# Mutating an antibody Fv against a BON domain-containing protein

A methionine on one of the target's strands offered a flexible, greasy side chain, and both antibody chains touched it in the starting model. The target was a BON domain-containing protein. Every structure here, and every gain, loss or tie, came from computation rather than measurement.

Target sequence: MRYEIRIEGHLSETLAKAFPELGHVVMSGQTVLFGPVVDEAHLYGLLARCQSLGLRVVEMRQLPD

Starting Fv: VH: QVQLVQSGAEVKKPGSSVKVSCKASGGKDIYSSTSWVRQAPGQGLEWMGWIFSIFGETNYAQKFQGRVIITADESSNTAYMELNSLKSEDTAVYYCAKSILLREDGTNSILPFLFIIWGQGTMVTVSS VL: DIVLTQTPLSLPVSLGDQASISCRSSQSLLLDDGTNGLHWYLQKPGQSPKLLIYKASNRASGVPDRFSGSGSGTDFTLKISRVEAEDLGVYFCSQGYDTDSVTFGAGTKLELK

The two are predicted to dock like this:
């Protein structure tokens, strides 16, 4: 499964390193975290990580194959 | 090894349009972006814009906003750059270039504007 | 836009010389992890540009160790310890961090005296 998680604003390079399994890119004033997600537990873990870092998640969606 | 092969040279009249293709071969990397960069004769490099097709996103340099359209065809693994309302100052070699942001094996992302693979270039000449 | 100013614009050398090329940015390219978003490309005559150095100091795959990059913030340097014939061409620095813009320096032509 592939996902993107859009975060409001620009993530610093240091904060982006909290997601070593994901790529990141800044688009349209948002930071997009993206990449493979192995299962539902991984997805919830990613969202929990965003919450614990105080990141404002704007959107999450599954990416096409 | 991914390679980028571009369409052939074109001669165009002022006011017309050109569409250059850029076909990727030797593998597919879905976490990559394609940029277009041009170089007028004897001049430096000028970034025109990019496409990141997995997100459905494009972005254009302000200078080219309204004149450039960048698209991609997933089935043929080909990106396109169309430049409208051509002028003599648009005479240049047009390159496509790829940045790889995340490899499929999950190895680290590279900056989105690090151009690691370049096409051979397409000469576009605009003359009356 | 961030302006990159390269000096010199032309650098005549003899083979075996050391060469040094400067790139100055109008804004700091230093990121909060201590890296710099400044890259170097070489365009040999009649060829497409090729990546040489990324993040100021990291050699791309296959680049000989006679090439080195240094600098931080606004001032960056590319050095060639012993120029070889295959090193001749135009060197460009570049920057780009997000989707807003990419800019290149005007280029430095490394050529024989």
């Amino acid at each position: 499964m592939r996902y993107e998680i859009r975060i409001e604003g620009h993530l610093s390079e240091t904060l982006a390193k909290a997601f070593p399994e994901l790529g990141h890119v800044v688009m349209s004033g948002q930071t997009v975290l993206f990449g493979p997600v192995v299962d539902e537990a991984h997805l919830y873990g990613l969202l929990a990580r965003c919450q614990s870092l105080g990141l404002r998640v704007v959107e999450m969606r599954q990416l096409p194959d | 090894q991914v390679q980028l092969v571009q369409s052939g040279a074109e001669v165009k009249k002022p006011g017309s349009s050109v569409k250059v293709s850029c076909k990727a071969s030797g593998g597919k990397d879905i976490y990559s972006s394609t940029s277009w960069v041009r170089q007028a004769p004897g001049q430096g490099l000028e970034w025109m814009g990019w496409i990141f097709s997995i997100f459905g996103e494009t972005n254009y340099a302000q200078k080219f906003q309204g004149r450039v359209i960048i698209t991609a065809d997933e089935s043929s693994n080909t990106a396109y750059m169309e430049l409208n309302s051509l002028k003599s100052e648009d005479t240049a070699v047009y390159y496509c270039a790829k940045s790889i942001l995340l490899r499929e094996d999950g190895t680290n992302s590279i900056l989105p504007f690090l151009f690691i693979i370049w096409g051979q270039g397409t000469m576009v000449t605009v003359s009356s | 836009d961030i302006v990159l100013t390269q000096t010199p614009l032309s650098l005549p050398v003899s083979l075996g010389d050391q060469a040094s090329i400067s790139c100055r940015s109008s804004q700091s390219l230093l990121l909060d992890d201590g890296t710099n978003g400044l890259h170097w490309y070489l365009q040999k005559p009649g060829q497409s540009p090729k990546l040489l150095i990324y993040k100021a100091s990291n050699r791309a795959s296959g680049v000989p160790d006679r090439f080195s990059g240094s600098g931080s913030g606004t001032d960056f340097t590319l050095k060639i310890s012993r120029v070889e014939a295959e090193d001749l061409g135009v060197y460009f620095c570049s920057q780009g961090y997000d989707t807003d813009s990419v800019t290149f320096g005007a280029g430095t032509k490394l050529e024989l005296k």

Numbering runs sequentially along each chain, not by an antibody scheme. Antibody residues are marked heavy or light, and unmarked residues belong to the target. That methionine, M27, belonged to a hydrophobic patch with V25, V32 and F34. Each mutant was built on the parent sequence, meaning the best design up to that point.

## 1. Heavy F55E/E57D and light Y97F

In CDR-H2, heavy F55 lay against E4, M27, V32, F34 and L63, while heavy E57 touched M27 and formed a salt bridge with R6. Light Y97 in CDR-L3 hydrogen-bonded to E13. Following these mutations, the target was predicted to be bound far worse than by the parent sequence. No reliable pose emerged. A carboxylate among hydrophobic groups and near E4 is a plausible culprit, though it was not tested alone.

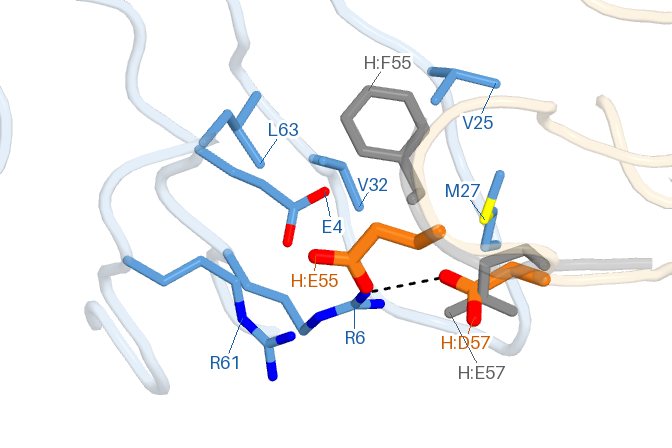
Heavy F55E/E57D near target E4, R6 and M27, with old side chains gray, new ones orange and target residues blue. These views use one predicted model apiece and draw its polar contacts as dashes; the description keeps to bonds found in a majority of the models.

## 2. Heavy Y31T

Heavy Y31 in CDR-H1 hydrogen-bonded to R2 and rested on F34 and G35. The mutation yielded a binder predicted to grip less firmly than the parent sequence, and its placement was uncertain. Threonine keeps a hydroxyl but probably lacks the reach and flat surface needed to cover F34.

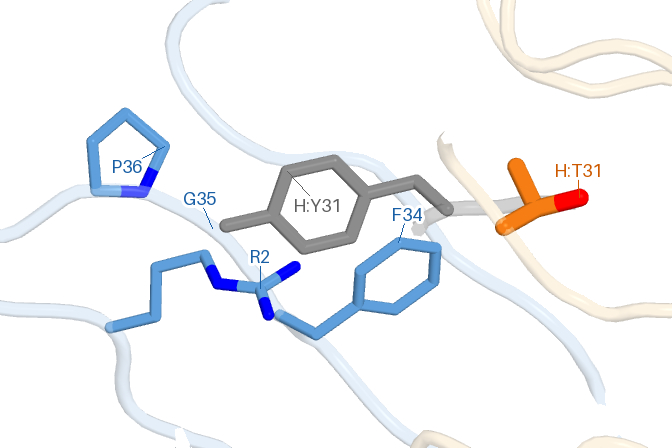
Heavy Y31T beside target R2, F34 and G35.

## 3. Heavy F52Y/F55H and light D33T

Heavy F52 in CDR-H2 only grazed V25, and heavy F55 covered the hydrophobic patch. Light D33 in CDR-L1 paired with K17 but sat near the like-charged E13. Once these mutations were made, the predicted interaction was severely undermined. The model gave no dependable pose. Making both rings more polar may have suited the patch poorly, and the salt bridge partner for K17 was also removed.

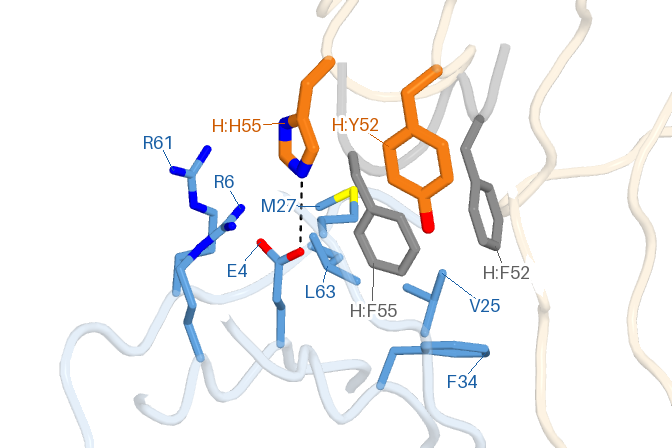
Heavy F52Y/F55H among target V25, M27, F34 and L63.

## 4. Heavy E57D/N108S and light L31D

Heavy E57 contacted R6 and M27, heavy N108 in CDR-H3 had no lasting contact, and light L31 in CDR-L1 leaned on E13. Following these mutations, the target was expected to be bound better, and the mutant became the parent sequence.

The pose shifted. Heavy D57 kept both partners, heavy S108 made a backbone-to-backbone hydrogen bond with H24, and light D31 just brushed H10. Heavy I110 settled onto V25 and F34, and heavy F55 reached V25, while heavy I30, L101 and L102 let go of R2, V25 and G23, respectively. Pairing with the H24 strand may have anchored CDR-H3, but no single mutation can be credited.

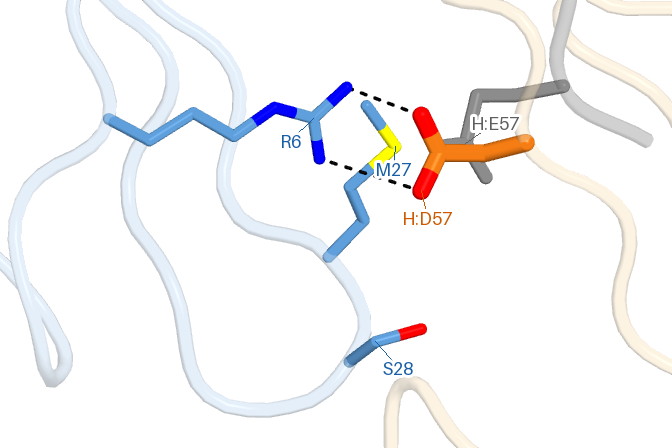
Heavy E57D with target R6, M27 and S28.

## 5. Light T99V

Light T99 in CDR-L3 now hydrogen-bonded to the backbone of S28. The mutation yielded a binder predicted to grip about as firmly as the parent sequence, and was not kept. Valine, similar in shape but lacking the hydroxyl, rested on M27 instead, apparently an even trade.

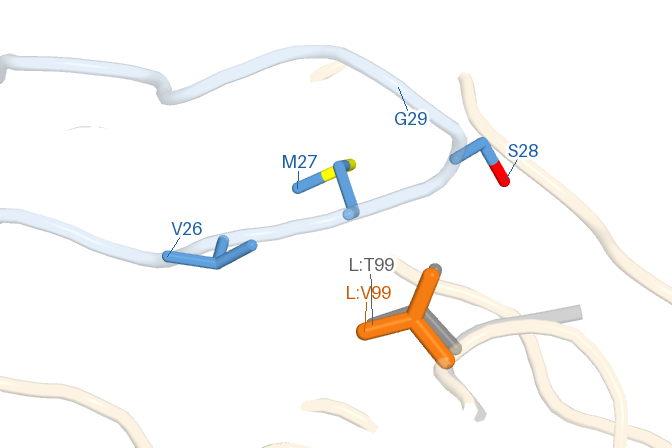
Light T99V near target M27 and S28.

## 6. Heavy I54V/L111K/P112L

Heavy I54 in CDR-H2 touched L63 and P64 and made a backbone hydrogen bond to R61. In CDR-H3, heavy L111 had no persistent partner and heavy P112 sat on V25. Once these mutations were made, the modelled interaction was weakened.

Heavy V54 kept only the R61 bond, and heavy L112 and F55 were both off V25. Heavy K111 formed a salt bridge with E13, and light T99 bonded to the V26 backbone. These polar gains perhaps failed to repay the lost hydrophobic packing.

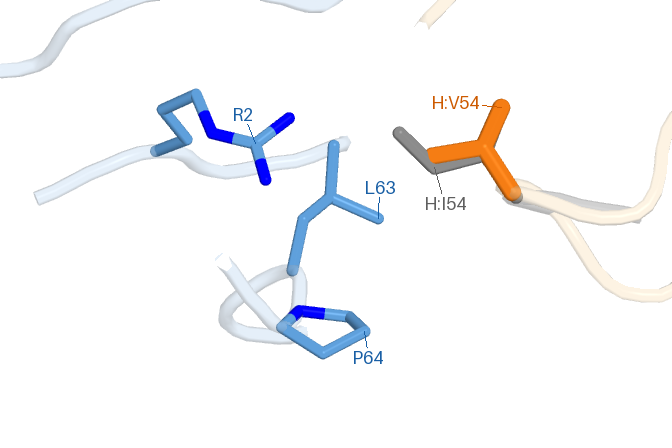
Heavy I54V near target L63 and P64.

## 7. Heavy I54V/T107V/F113G

Heavy I54 again started against R61, L63 and P64. Heavy T107 and F113, both in CDR-H3, made no steady contact. Following these mutations, the target was predicted to be bound better, making this the new parent sequence.

Heavy V107 lay against K17, heavy I30 regained R2, and light D100 hydrogen-bonded to S28. Heavy V54 again kept only R61, and heavy F55 left V25. Since heavy I54V also appeared in mutant 6, the CDR-H3 changes likely made the difference. Valine can pack on lysine's aliphatic stem, and heavy G113, though it touched nothing, may have freed the loop.

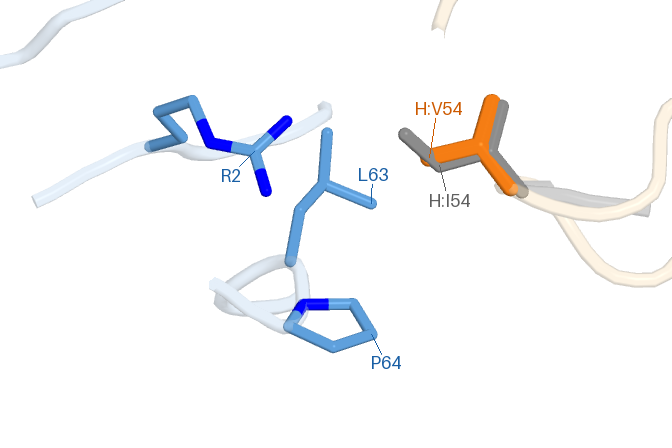
Heavy I54V with target R2, L63 and P64.

## 8. Heavy F55W/P112F and light D33N

Heavy F55 spanned E4, M27, V32, F34 and L63, with a backbone hydrogen bond to R6. Heavy P112 touched V25, and light D33 touched S12 and E13, bonding to the latter's backbone. These mutations yielded a binder expected to grip far less firmly than the parent sequence.

Heavy W55 hydrogen-bonded to E4 and kept L63 but abandoned M27, V32 and F34, suggesting that the larger ring did not fit. Nearby, heavy V54 lost R61 and heavy D57 lost M27. Heavy F112 retained V25, light N33 retained only S12, and heavy V107 picked up A16.

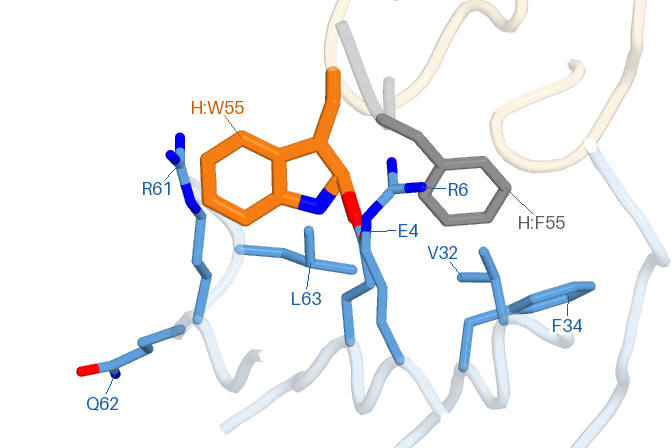
Heavy F55W among target E4, V32, F34 and L63.

## 9. Heavy P112L

Heavy P112 touched only V25. Once this mutation was made, the predicted interaction was strengthened, and the mutant became the parent sequence.

Leucine reached both V25 and M27, probably covering more of the patch than proline's compact ring could. Light D100 also packed against S28. The same leucine had made no steady contact in mutant 6, so its value seems to depend on the surrounding loop.

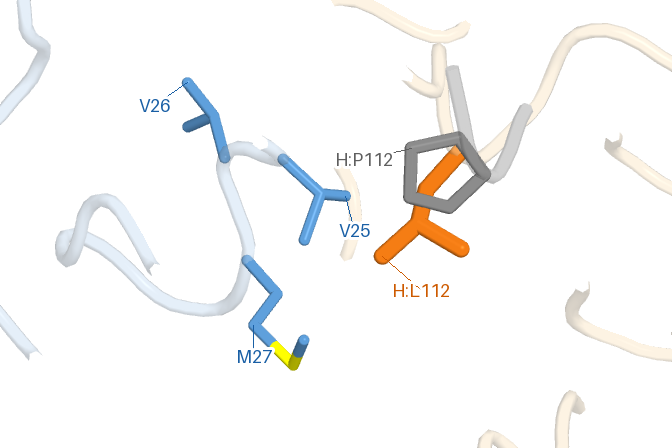
Heavy P112L beside target V25 and M27.

## 10. Heavy F52W/V107E/S108T

Heavy F52 by now rested on V25 and M27, heavy V107 lay on K17, and heavy S108 hydrogen-bonded with H24. Following these mutations, the target was predicted to be bound far worse than by the parent sequence. No trustworthy pose was found. Tryptophan may have crowded the patch, and any attraction between the new glutamate and K17 did not rescue the design.

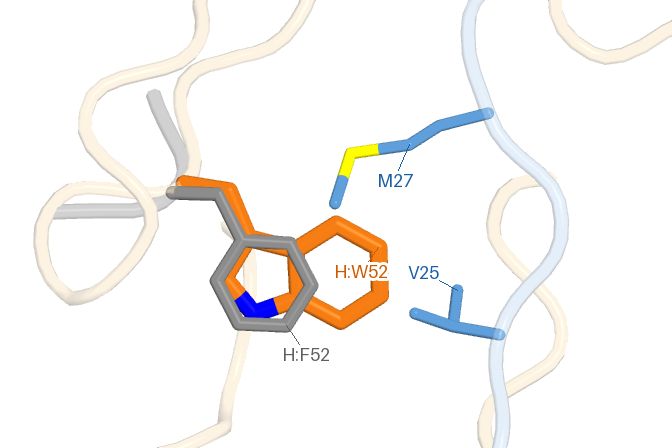
Heavy F52W near target V25 and M27.

## 11. Heavy Y31E/V107G and light D33H

Heavy Y31 touched F34, heavy V107 touched K17, and light D33 lay against S12 and E13. These mutations yielded a binder with a much weaker predicted grip than the parent sequence, and no settled pose. Losing the ring over F34 may have hurt, as in mutant 2, and glycine offered no side chain to K17.

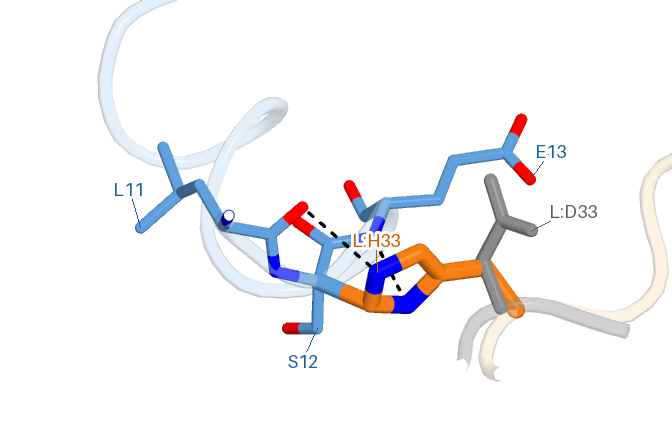
Light D33H beside target S12 and E13.

## 12. Light T99V

Light T99 still hydrogen-bonded to the S28 backbone in the current parent sequence. Once the mutation was made, the predicted interaction was roughly preserved, and threonine stayed. As in mutant 5, valine swapped that bond for contact with M27, so either chemistry seemed acceptable here.

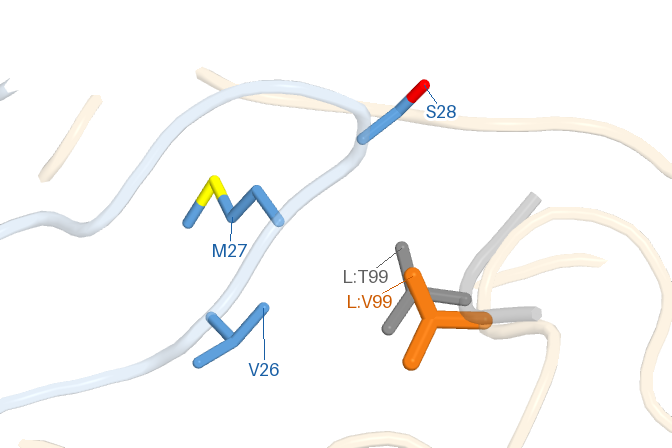
Light T99V with target V26, M27 and S28.

## 13. Heavy V54I/S108L and light D31K

Heavy V54 only skimmed R2, R61 and L63, heavy S108 bonded with H24, and light D31 hydrogen-bonded to H10. Following these mutations, the target was expected to be bound about as well as by the parent sequence, which was retained.

Heavy I54 reached L63, and heavy L108 added L22 while keeping the H24 bonds, as backbone pairing would allow. Light K31 lost H10, so gains and losses may have cancelled.

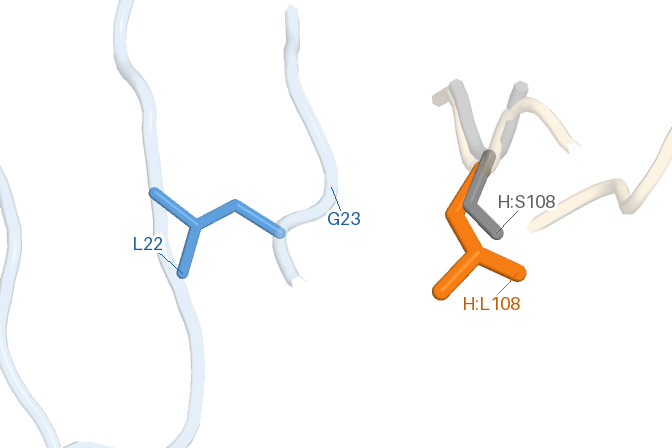
Heavy S108L near target L22 and G23.

## 14. Heavy I30Q/V54F/S109E

Heavy I30 in CDR-H1 leaned on R2, heavy V54 made only glancing contacts, and heavy S109 in CDR-H3 rested on H24. These mutations yielded a binder predicted to grip far less firmly than the parent sequence. Yet heavy Q30 hydrogen-bonded to R2, heavy F54 touched L63, and heavy E109 stayed on H24. The contacts did not explain the drop.

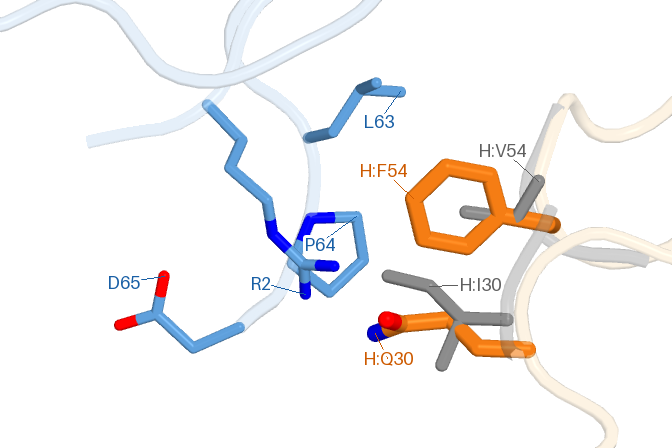
Heavy I30Q/V54F near target R2, L63 and P64.

## 15. Heavy S109T

Heavy S109 lay against H24. Once this mutation was made, the modelled interaction was essentially preserved, and the parent sequence stood. Threonine kept that contact and added a hydrogen bond to H24, while heavy I30 slipped off R2. Either small hydroxyl side chain appeared to fit.

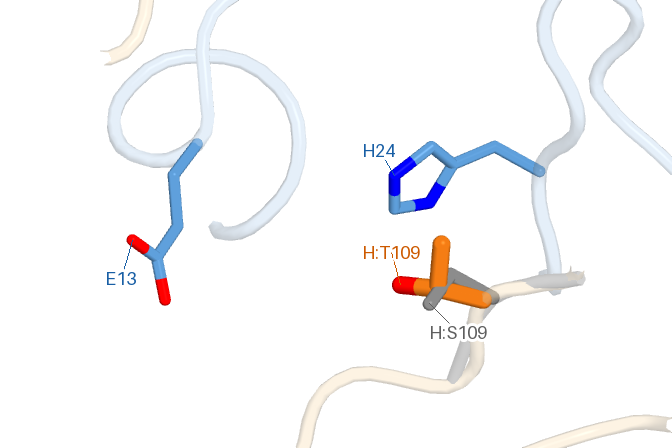
Heavy S109T with target E13 and H24.

## 16. Heavy W50F/F52H and light D100E

Heavy W50 in CDR-H2 touched M27, heavy F52 covered V25 and M27, and light D100 in CDR-L3 packed against and hydrogen-bonded to S28. Following these mutations, the target was predicted to be bound far worse than by the parent sequence. The pose could not be determined reliably. Methionine packs well against aromatic faces, so shrinking one ring and making the other polar may have spoiled the fit.

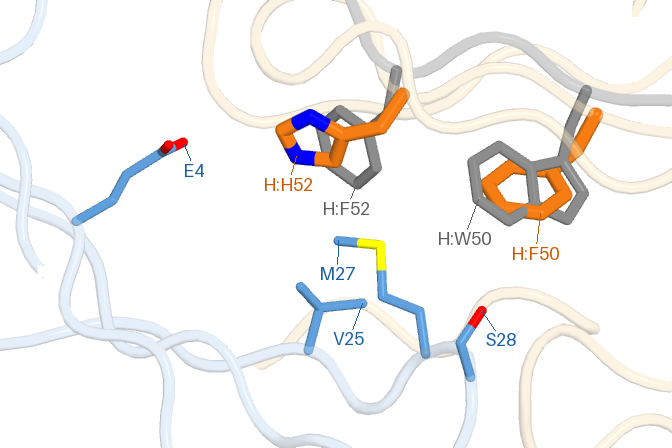
Heavy W50F/F52H around target V25 and M27.

## 17. Heavy F52W/L101W and light D100E

Heavy F52 sat on V25 and M27, heavy L101 in CDR-H3 on F34, and light D100 on S28. These mutations yielded a binder expected to grip far less firmly than the parent sequence, without a credible pose. The tryptophans may have overfilled the interface, although the longer acid could also have contributed.

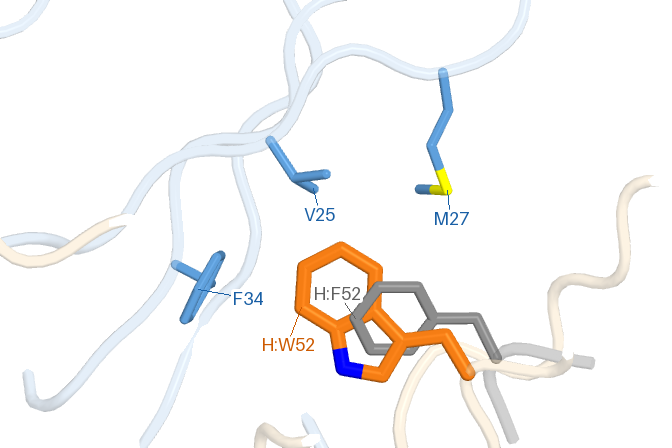
Heavy F52W near target V25, M27 and F34.

## The final design

Mutant 9 was the best overall, with a confidently modelled interface and far better predicted binding than the start. It carried heavy I54V/E57D/T107V/N108S/P112L/F113G and light L31D.

Final Fv: VH: QVQLVQSGAEVKKPGSSVKVSCKASGGKDIYSSTSWVRQAPGQGLEWMGWIFSVFGDTNYAQKFQGRVIITADESSNTAYMELNSLKSEDTAVYYCAKSILLREDGVSSILLGLFIIWGQGTMVTVSS VL: DIVLTQTPLSLPVSLGDQASISCRSSQSLLDDDGTNGLHWYLQKPGQSPKLLIYKASNRASGVPDRFSGSGSGTDFTLKISRVEAEDLGVYFCSQGYDTDSVTFGAGTKLELK

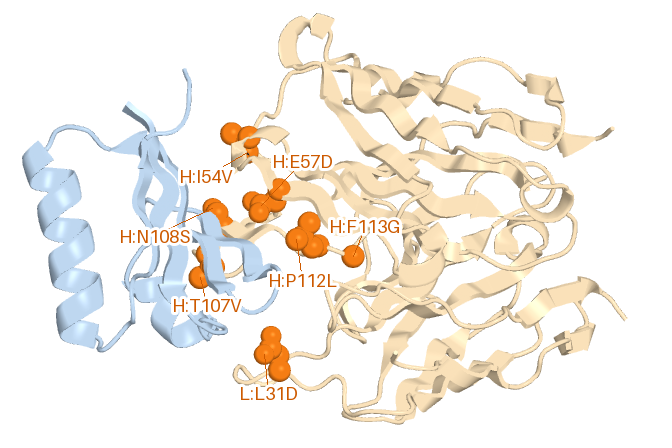
The final complex, with the target pale blue, the binder pale orange and side chains that differ from the start as orange spheres.

## What this target wants from a binder

The predictions favored well-fitted hydrophobic cover over V25, M27, V32 and F34. Heavy Y31, W50, F52 and F55 supplied aromatic rings, and heavy L101, I110 and L112 supplied aliphatic side chains. Single mutations supported tyrosine over threonine at heavy 31, and leucine over proline at heavy 112 in the final loop.

Around that core, the favored design paired the backbone of heavy 108 and 110 with H24, offered an acid at heavy 57 to R6, and laid heavy V107 against K17. Light D31, D33 and D100 met H10, the S12 and E13 pair, and S28, respectively. Light 99 accepted threonine or valine, and heavy 109 serine or threonine.

The predictions argued against polar, charged or bulkier replacements for heavy F52 and F55. Every mutant that changed either one, or light D33 or D100, fared far worse, though always alongside other mutations. Extra hydrogen bonds or salt bridges were best not bought at the expense of packing on the central patch.